# A minibinder at the tyrosine loop of an ASCH domain protein

A tyrosine in a loop is the landmark of this site on an ASCH domain-containing protein from Pseudomonadota. Its ring offers a broad face for packing, beside strands that carry a histidine and several aliphatic side chains.

Target sequence: MKKLHLVLAGRWYDKIAQGEKTSEYRECKPYWNDRLGRVAYDIGSGARYSVVFHRGYTARTMEFVIDDVFQTTAKNDLNLPRVWEIKLGTKIS

Starting design, a helical minibinder of 90 residues: MRRLSPAAYAAARRRVAGAGLKSSGEKRAYFELMLEREDYEGAFLVLLLEIERRRPDFDEDEFIRSFRRLSRDPESARSFVEAQFEFLNQ

The two are predicted to dock like this:
Amino acid sequence: MKKLHLVLAGRWYDKIAQGEKTSEYRECKPYWNDRLGRVAYDIGSGARYSVVFHRGYTARTMEFVIDDVFQTTAKNDLNLPRVWEIKLGTKIS
Amino acid sequence: MRRLSPAAYAAARRRVAGAGLKSSGEKRAYFELMLEREDYEGAFLVLLLEIERRRPDFDEDEFIRSFRRLSRDPESARSFVEAQFEFLNQ
Repeated sequence: MKKLHLVLAGRWYDKIAQGEKTSEYRECKPYWNDRLGRVAYDIGSGARYSVVFHRGYTARTMEFVIDDVFQTTAKNDLNLPRVWEIKLGTKIS
Repeated sequence: MRRLSPAAYAAARRRVAGAGLKSSGEKRAYFELMLEREDYEGAFLVLLLEIERRRPDFDEDEFIRSFRRLSRDPESARSFVEAQFEFLNQ
């Protein structure tokens, strides 16, 4: 299973760990368009992906299945009109 | 991938610190060169030194242990250093 590593500030990390937050968001800028576009393509082609969240610069991690990756105009915690959404599935660890 | 001994790690750290990387552009260019060469230890050292510079109260021992654990898998090492570099430059 392919893995995407992401780093979260502690507040957002803790919200995901507690189940309060079920999606993670990124700006639609070239870096994320390239990385998340590839992830979205691979998932759409049948690949399984997980995300490993790192709590800032600490050794703490947690891992979730990625259910979907797509661009959206829905309300988001970045307060941007268009973002990448990483929809989280089952917690692996 | 062969892990560095403590002495080799300290020497590698001194070399990166001595490279004279002054601008954000130079640091990014050096980081990307390390990725191209699949030198994830080198890429990690750029991160470590920059985080130490920006956050002098940073506990680097925990951060180093995290990298060393996941770096047994080169794909994880690459993904990790890329993610941390982007987090640092937000």

Every structure described here, and every gain, loss or unchanged outcome, is a computational estimate rather than a measurement.

The binder's third and fourth helices meet the target loop from Gly56 to Ala59, which holds the tyrosine, Tyr57. Its fifth helix runs along the target strand containing His5 and Val7 and reaches Tyr31 on a target helix. Each candidate is compared with the parent, the best design up to that point. Mutations are always in the binder, and the residues they contact are the target's.

## Phe87Ile

Phe87, on the fifth helix, packs against the target's Val7, Leu8, Ala9, Gly56 and Tyr57. Phe87Ile has a large predicted consequence: binding worsens. The candidate cannot be placed reliably on the target. A short, branched isoleucine probably fails to span strand and loop as the flat ring does.

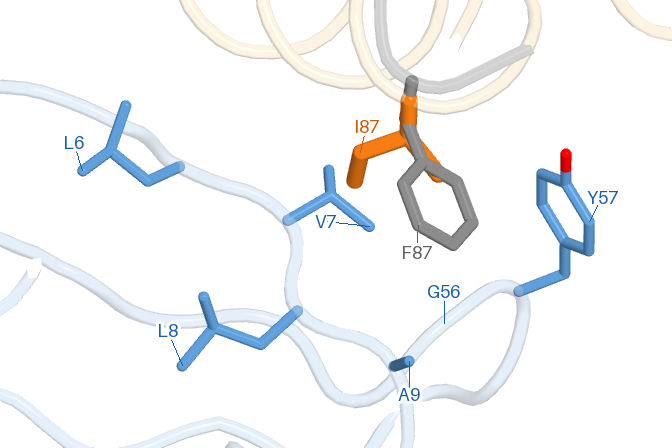
Phe87Ile laid onto the parent's pose near Val7, Leu8, Ala9, Gly56 and Tyr57, with the old side chain gray, the new one orange and target residues blue. Each close-up shows one of several predicted models, with close polar atoms joined by dashes; only those that persist from model to model count as bonds in the text.

## Ala19Tyr and Ser79Asp

Ala19, on the first helix, has no lasting contact with the target, while Ser79, on the fifth, touches His5 and hydrogen-bonds to its backbone. The pair is worth a look, because it hardly moves predicted binding. Tyr19 stays clear of the target. Asp79 keeps the His5 contacts, touches Leu4 and forms a salt bridge with Arg35. The separate effects are unresolved, and neither mutation is kept.

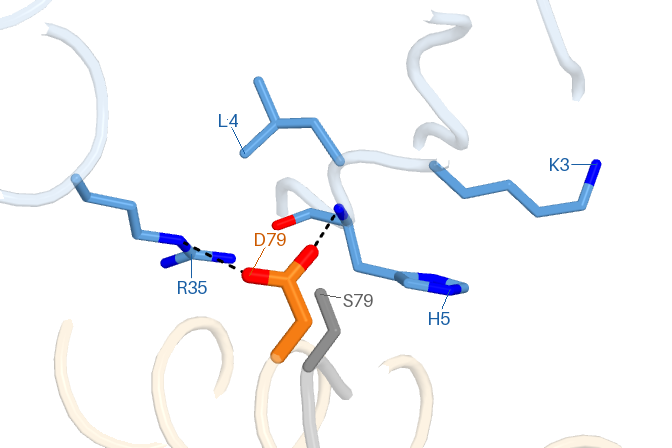
Ser79Asp with the target's Leu4, His5 and Arg35.

## Glu62Ala

Glu62, on the fourth helix, lies against the target's Thr58 and Ala59 and hydrogen-bonds to the Ala59 backbone. For Glu62Ala, the model expects binding to fall. No dependable pose emerges. Alanine lacks both the reach and the carboxylate, so the binder may lose a hold on the loop.

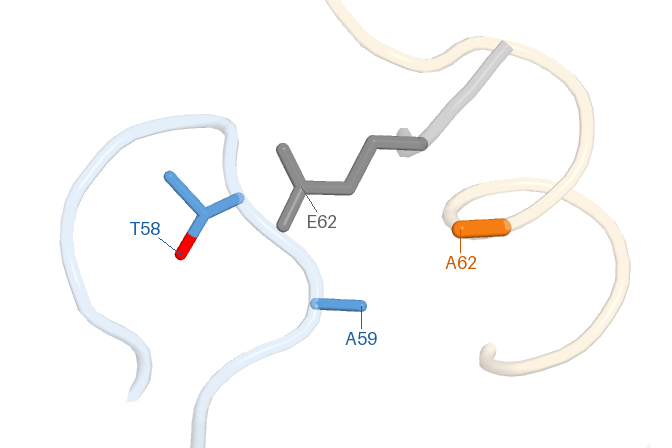
Glu62Ala with the target's Thr58 and Ala59.

## Phe63Leu and Ala83Met

Phe63, on the fourth helix, rests on the target's Tyr57, and Ala83, on the fifth, meets His5 and Leu6. After Phe63Leu and Ala83Met, the binder is predicted to bind far more loosely. Its position on the target becomes uncertain. The lost ring, crowding by methionine or both could be responsible.

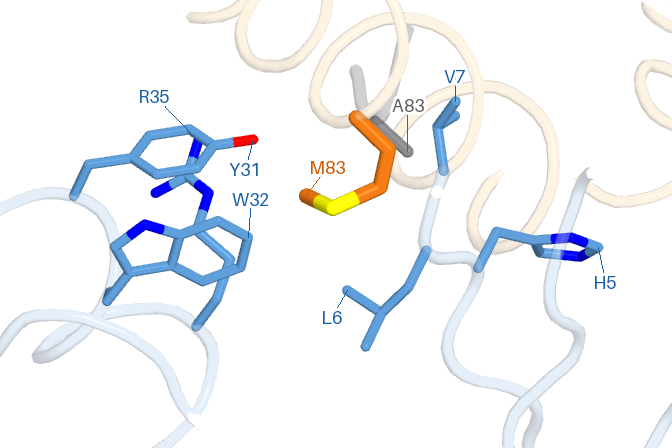
Ala83Met with the target's His5, Leu6, Val7 and Tyr31.

## Gln84Arg

Gln84, on the fifth helix, touches the target's Val7 and hydrogen-bonds to the backbone of Gly56. With Gln84Arg, the computed result is weaker binding. There is no trustworthy pose to inspect, but a long, charged side chain plausibly fits poorly beside Val7.

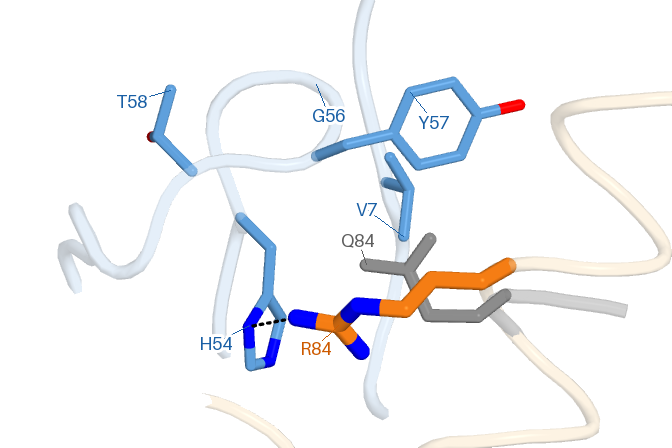
Gln84Arg with the target's Val7, His54, Gly56 and Tyr57.

## Lys27Leu and Phe87Leu

Lys27, on the second helix, makes no persistent target contact, whereas Phe87 bridges the target's strand and loop. These mutations deserve attention because together they severely impair predicted binding. The model finds no settled arrangement. Lys27Leu may contribute, but the resemblance to Phe87Ile suggests that aliphatic side chains replace this ring poorly.

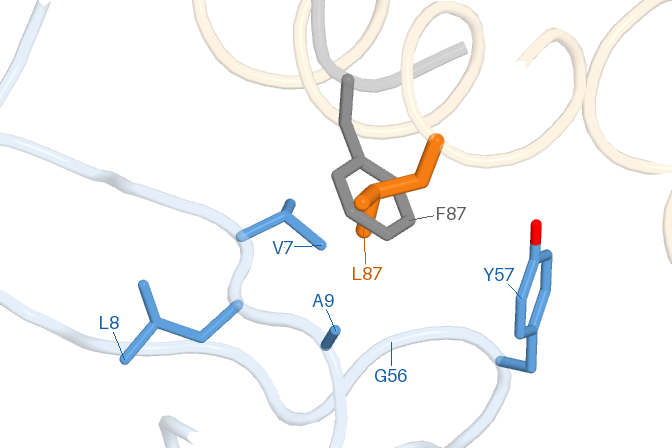
Phe87Leu with the target's Val7, Leu8, Ala9, Gly56 and Tyr57.

## Gln84Glu

Glutamate closely matches the shape of Gln84, which lies against the target's Val7 and bonds to Gly56. For Gln84Glu, the model expects binding to fall steeply. The pose is again unreliable. Since both charges fare badly here, the cost of shielding a charge from water is a likely cause.

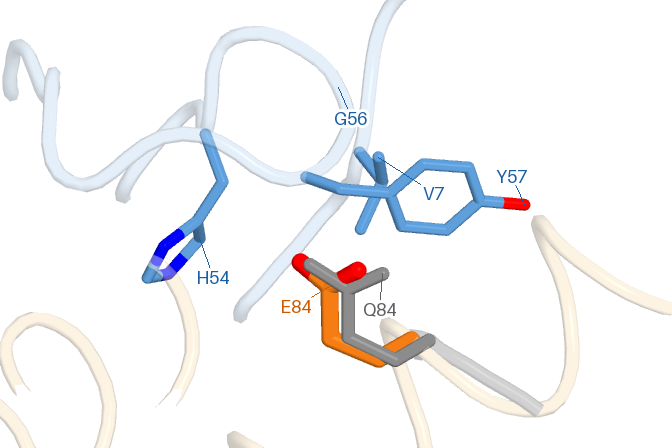
Gln84Glu laid onto the parent's pose near Val7, His54, Gly56 and Tyr57.

## Gln84Leu

Leucine offers only hydrocarbon where Gln84 touches the target's Val7 and hydrogen-bonds to Gly56. After Gln84Leu, the binder is expected to bind more tightly. Leu84 gives up the hydrogen bond and packs against Tyr57. The binder's Leu88 also reaches Tyr57, Phe63 reaches Thr58 and Phe80 reaches His5. Nonpolar packing appears to be worth more here than the polar bond, and this candidate becomes the parent.

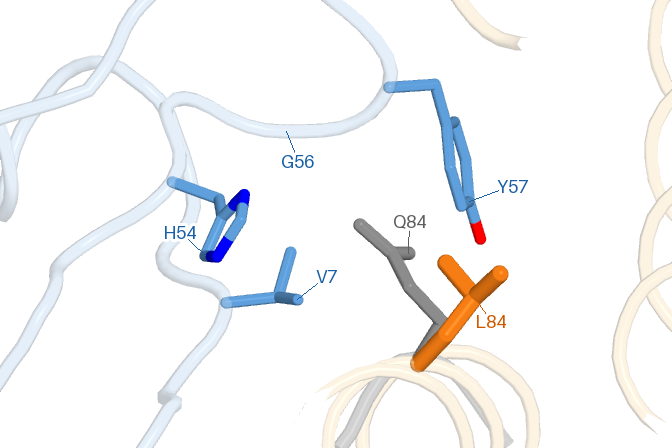
Gln84Leu with the target's Val7, His54, Gly56 and Tyr57.

## Ser79Asp

Ser79, which touches the target's His5 and bonds to its backbone, is now mutated alone. The predicted consequence of Ser79Asp is large: binding improves. Asp79 retains both contacts and pairs with Arg35, displacing the binder's Glu82, which now lies against Tyr31. Glu86 gains a salt bridge to the target's Lys29, while Ala83 eases away from His5 and Leu6.

One carboxylate serving both the strand backbone and Arg35 probably explains the gain. The earlier neutral result could reflect either Ala19Tyr or the absence of Leu84. Asp79 is carried forward.

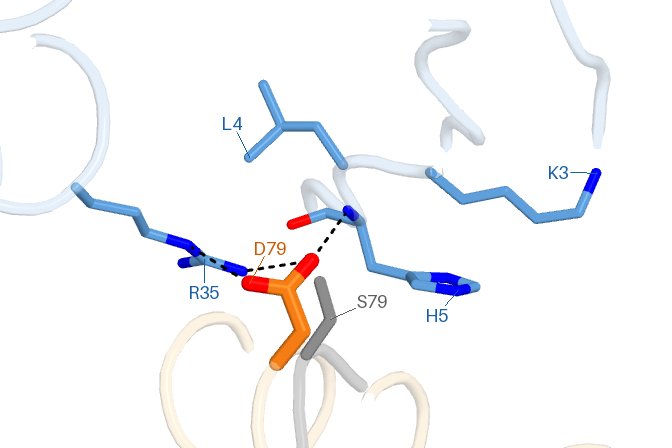
Ser79Asp with the target's Lys3, Leu4, His5 and Arg35.

## Phe63Leu

In this parent, Phe63 covers the target's Tyr57 and Thr58. Phe63Leu alone merits a look, because it impairs modelled binding. Leu63 keeps Tyr57 but loses Thr58. Although Glu62 regains contacts with the loop, the binder's Ser66 leaves Ala59 and Leu88 leaves Tyr57. The larger ring seems to support packing around the whole loop.

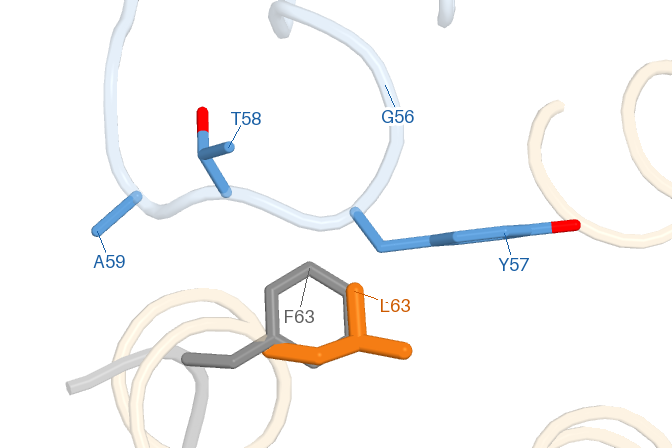
Phe63Leu with the target's Tyr57, Thr58 and Ala59.

## Leu70Val

Leu70, on the fourth helix, touches the target's His5. For Leu70Val, the model expects binding to fall. Val70 still reaches His5, but the binder's Glu86 loses Lys29 and Tyr31, while Glu75 gains a salt bridge to the target's Arg38. The shorter side chain may shift how the binder sits, though the local contacts do not explain the decline.

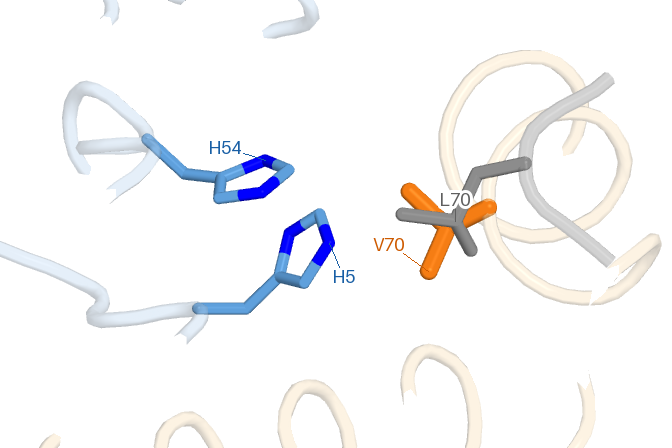
Leu70Val with the target's His5 and His54.

## Glu86His

Glu86, on the fifth helix, forms a salt bridge with the target's Lys29 and lies against Tyr31 and Trp32. After Glu86His, the binder is predicted to bind much as before. His86 keeps both aromatic contacts and trades the salt bridge for a hydrogen bond to Trp32. The charge thus appears replaceable, but the parent is retained.

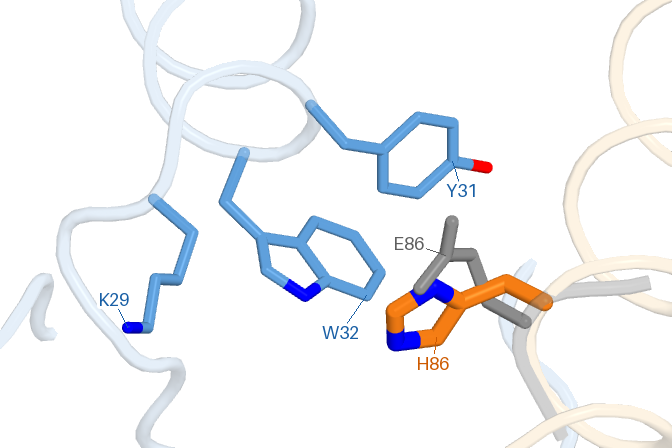
Glu86His with the target's Lys29, Tyr31 and Trp32.

## Leu84Phe

Leu84 sits against the target's Tyr57. The computed effect of Leu84Phe is pronounced: binding worsens. Phe84 touches Val7 and His54 as well as Tyr57, but the binder's Phe63 loses both Tyr57 and Thr58. The ring probably crowds its neighbor off the loop, so position 84 seems to need moderate size as well as nonpolar character.

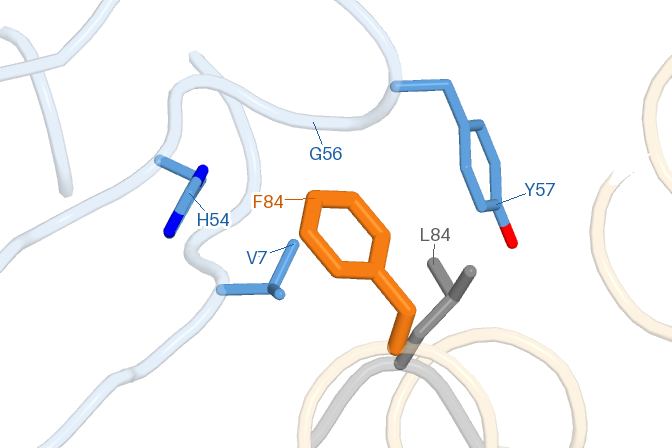
Leu84Phe with the target's Val7, His54, Gly56 and Tyr57.

## Ala83Leu

Ala83 only grazes the target's His5, Leu6, Val7 and Tyr31. Ala83Leu is worth examining, because it greatly impairs predicted binding. No convincing pose remains. As the candidate containing Ala83Met also suggests, the helix probably passes too close to the target to admit a large side chain.

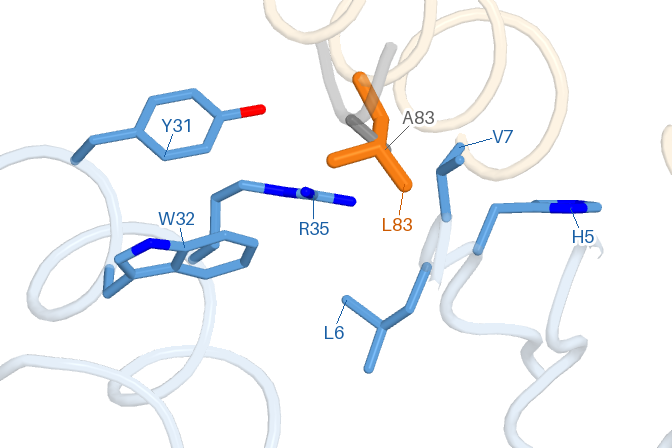
Ala83Leu with the target's His5, Leu6, Val7 and Tyr31.

## Ile51Tyr

Ile51, on the third helix, packs against the target's Tyr57. For Ile51Tyr, the model expects binding to fall. Tyr51 keeps that contact and the binder's Arg54 joins it, but Phe58 loses Tyr57, and Glu62 and Ser66 lose Ala59. The new ring appears to disturb the fit around the loop.

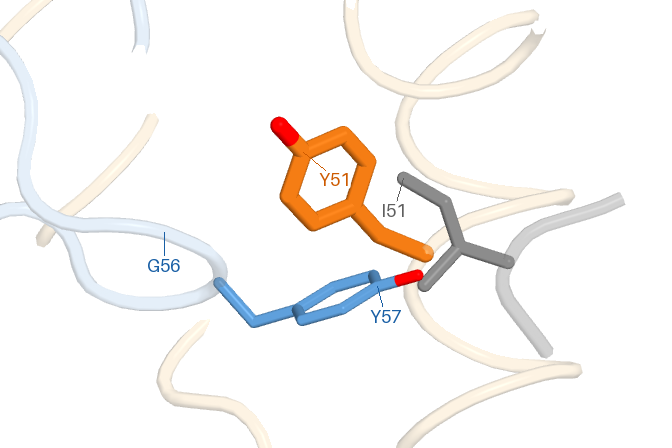
Ile51Tyr with the target's Gly56 and Tyr57.

## Leu45Phe and Asp79Ser

Leu45, on the third helix, has no regular target contact, while Asp79 engages His5 and Arg35. After Leu45Phe and Asp79Ser, the binder is expected to bind much more loosely. Phe45 remains off the interface. Ser79 keeps His5 but cedes Arg35 to the binder's Glu82, and Glu86 loses Lys29. This mirrors the gain from Ser79Asp alone and points to the lost aspartate, although Phe45 may add a cost.

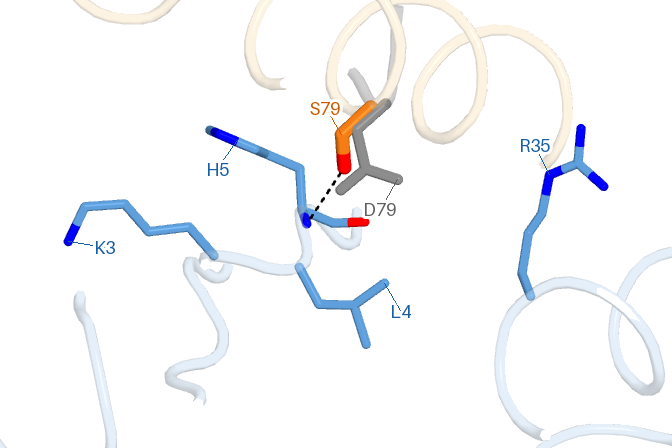
Asp79Ser with the target's Leu4, His5 and Arg35.

## Ile51Leu

Leucine is an isomer of Ile51, which rests on the target's Tyr57. The modelled consequence of Ile51Leu is large: binding worsens. Leu51 still touches Tyr57, while farther away Ala83 gains Leu6 and Val7 and Glu86 loses Tyr31. These contacts do not account for so great a loss. Together with Ile51Tyr, the result suggests that isoleucine's particular shape matters.

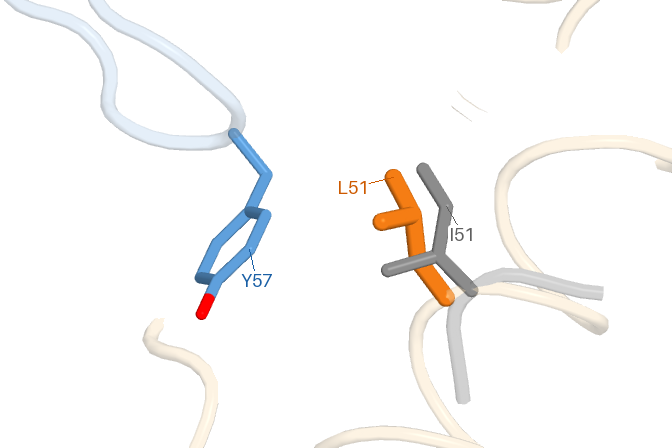
Ile51Leu with the target's Tyr57.

## Ser76Asp and Glu86Ile

On the fifth helix, Ser76 scarcely reaches the target's His5, and Glu86 contacts Lys29, Tyr31 and Trp32. The pair is worth a look, because it improves predicted binding. Asp76 packs against His5 and hydrogen-bonds to it. Ile86 gives up the salt bridge and lies against both aromatic rings. A polar partner for histidine and a nonpolar one for the rings are both plausible gains, but neither is tested alone. Both are carried forward.

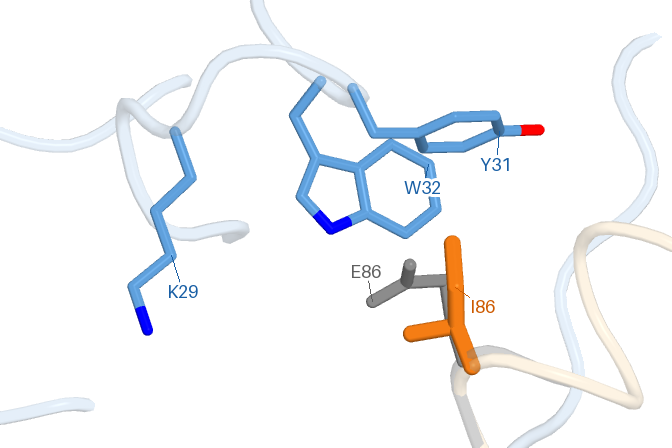
Glu86Ile with the target's Lys29, Tyr31 and Trp32.

## Leu70Val with Asp76 and Ile86 in place

Leu70 still touches the target's His5 in the new parent. For Leu70Val, the model expects binding to hold. Val70 keeps the same contact. The earlier penalty may have depended on Glu86, now replaced, or Asp76 may steady His5. Leu70 is retained.

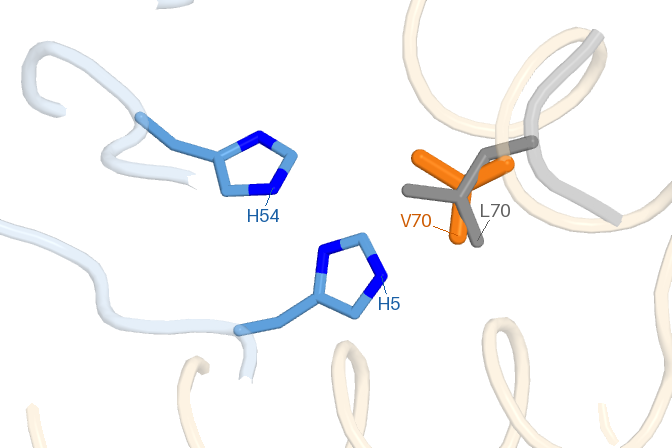
Leu70Val with the target's His5 and His54.

## The resulting design

The best design carries Ser76Asp, Ser79Asp, Gln84Leu and Glu86Ile, all on the fifth helix. It is predicted to bind far better than the starting design, and its interface is modelled with confidence.

Final sequence: MRRLSPAAYAAARRRVAGAGLKSSGEKRAYFELMLEREDYEGAFLVLLLEIERRRPDFDEDEFIRSFRRLSRDPEDARDFVEALFIFLNQ

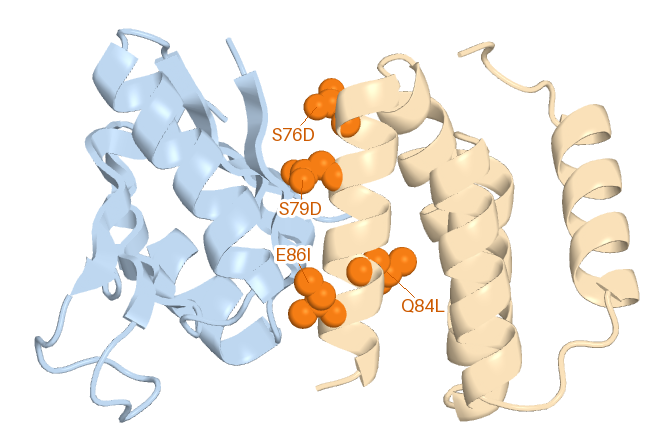
The final complex, with the target pale blue, the binder pale orange and the side chains that differ from the start as orange spheres.

## What the target asks of a binder

The predictions favor a closely fitted, largely nonpolar enclosure around the target's Tyr57. In the binder, this means isoleucine at 51, phenylalanine at 63 and 87, and leucine at 84, supported by Arg55, Phe58 and Leu88. Glu62 is best kept beside the target's Ala59.

Along the target's strand, they favor aspartate at binder position 79, which links the His5 backbone to Arg35, and a small residue at 83. Asp76 facing His5 and Ile86 facing Tyr31 and Trp32 are favored as a pair. Leucine is the safer choice at 70, where tolerance of valine depends on the parent.

The changes to avoid are a charge or an aromatic ring at 84, bulk at 83, loss of the ring at 63 or 87, and even a close substitute at 51. At this site, a side chain that keeps or adds contacts of its own can still lower predicted binding, apparently by unsettling its neighbors.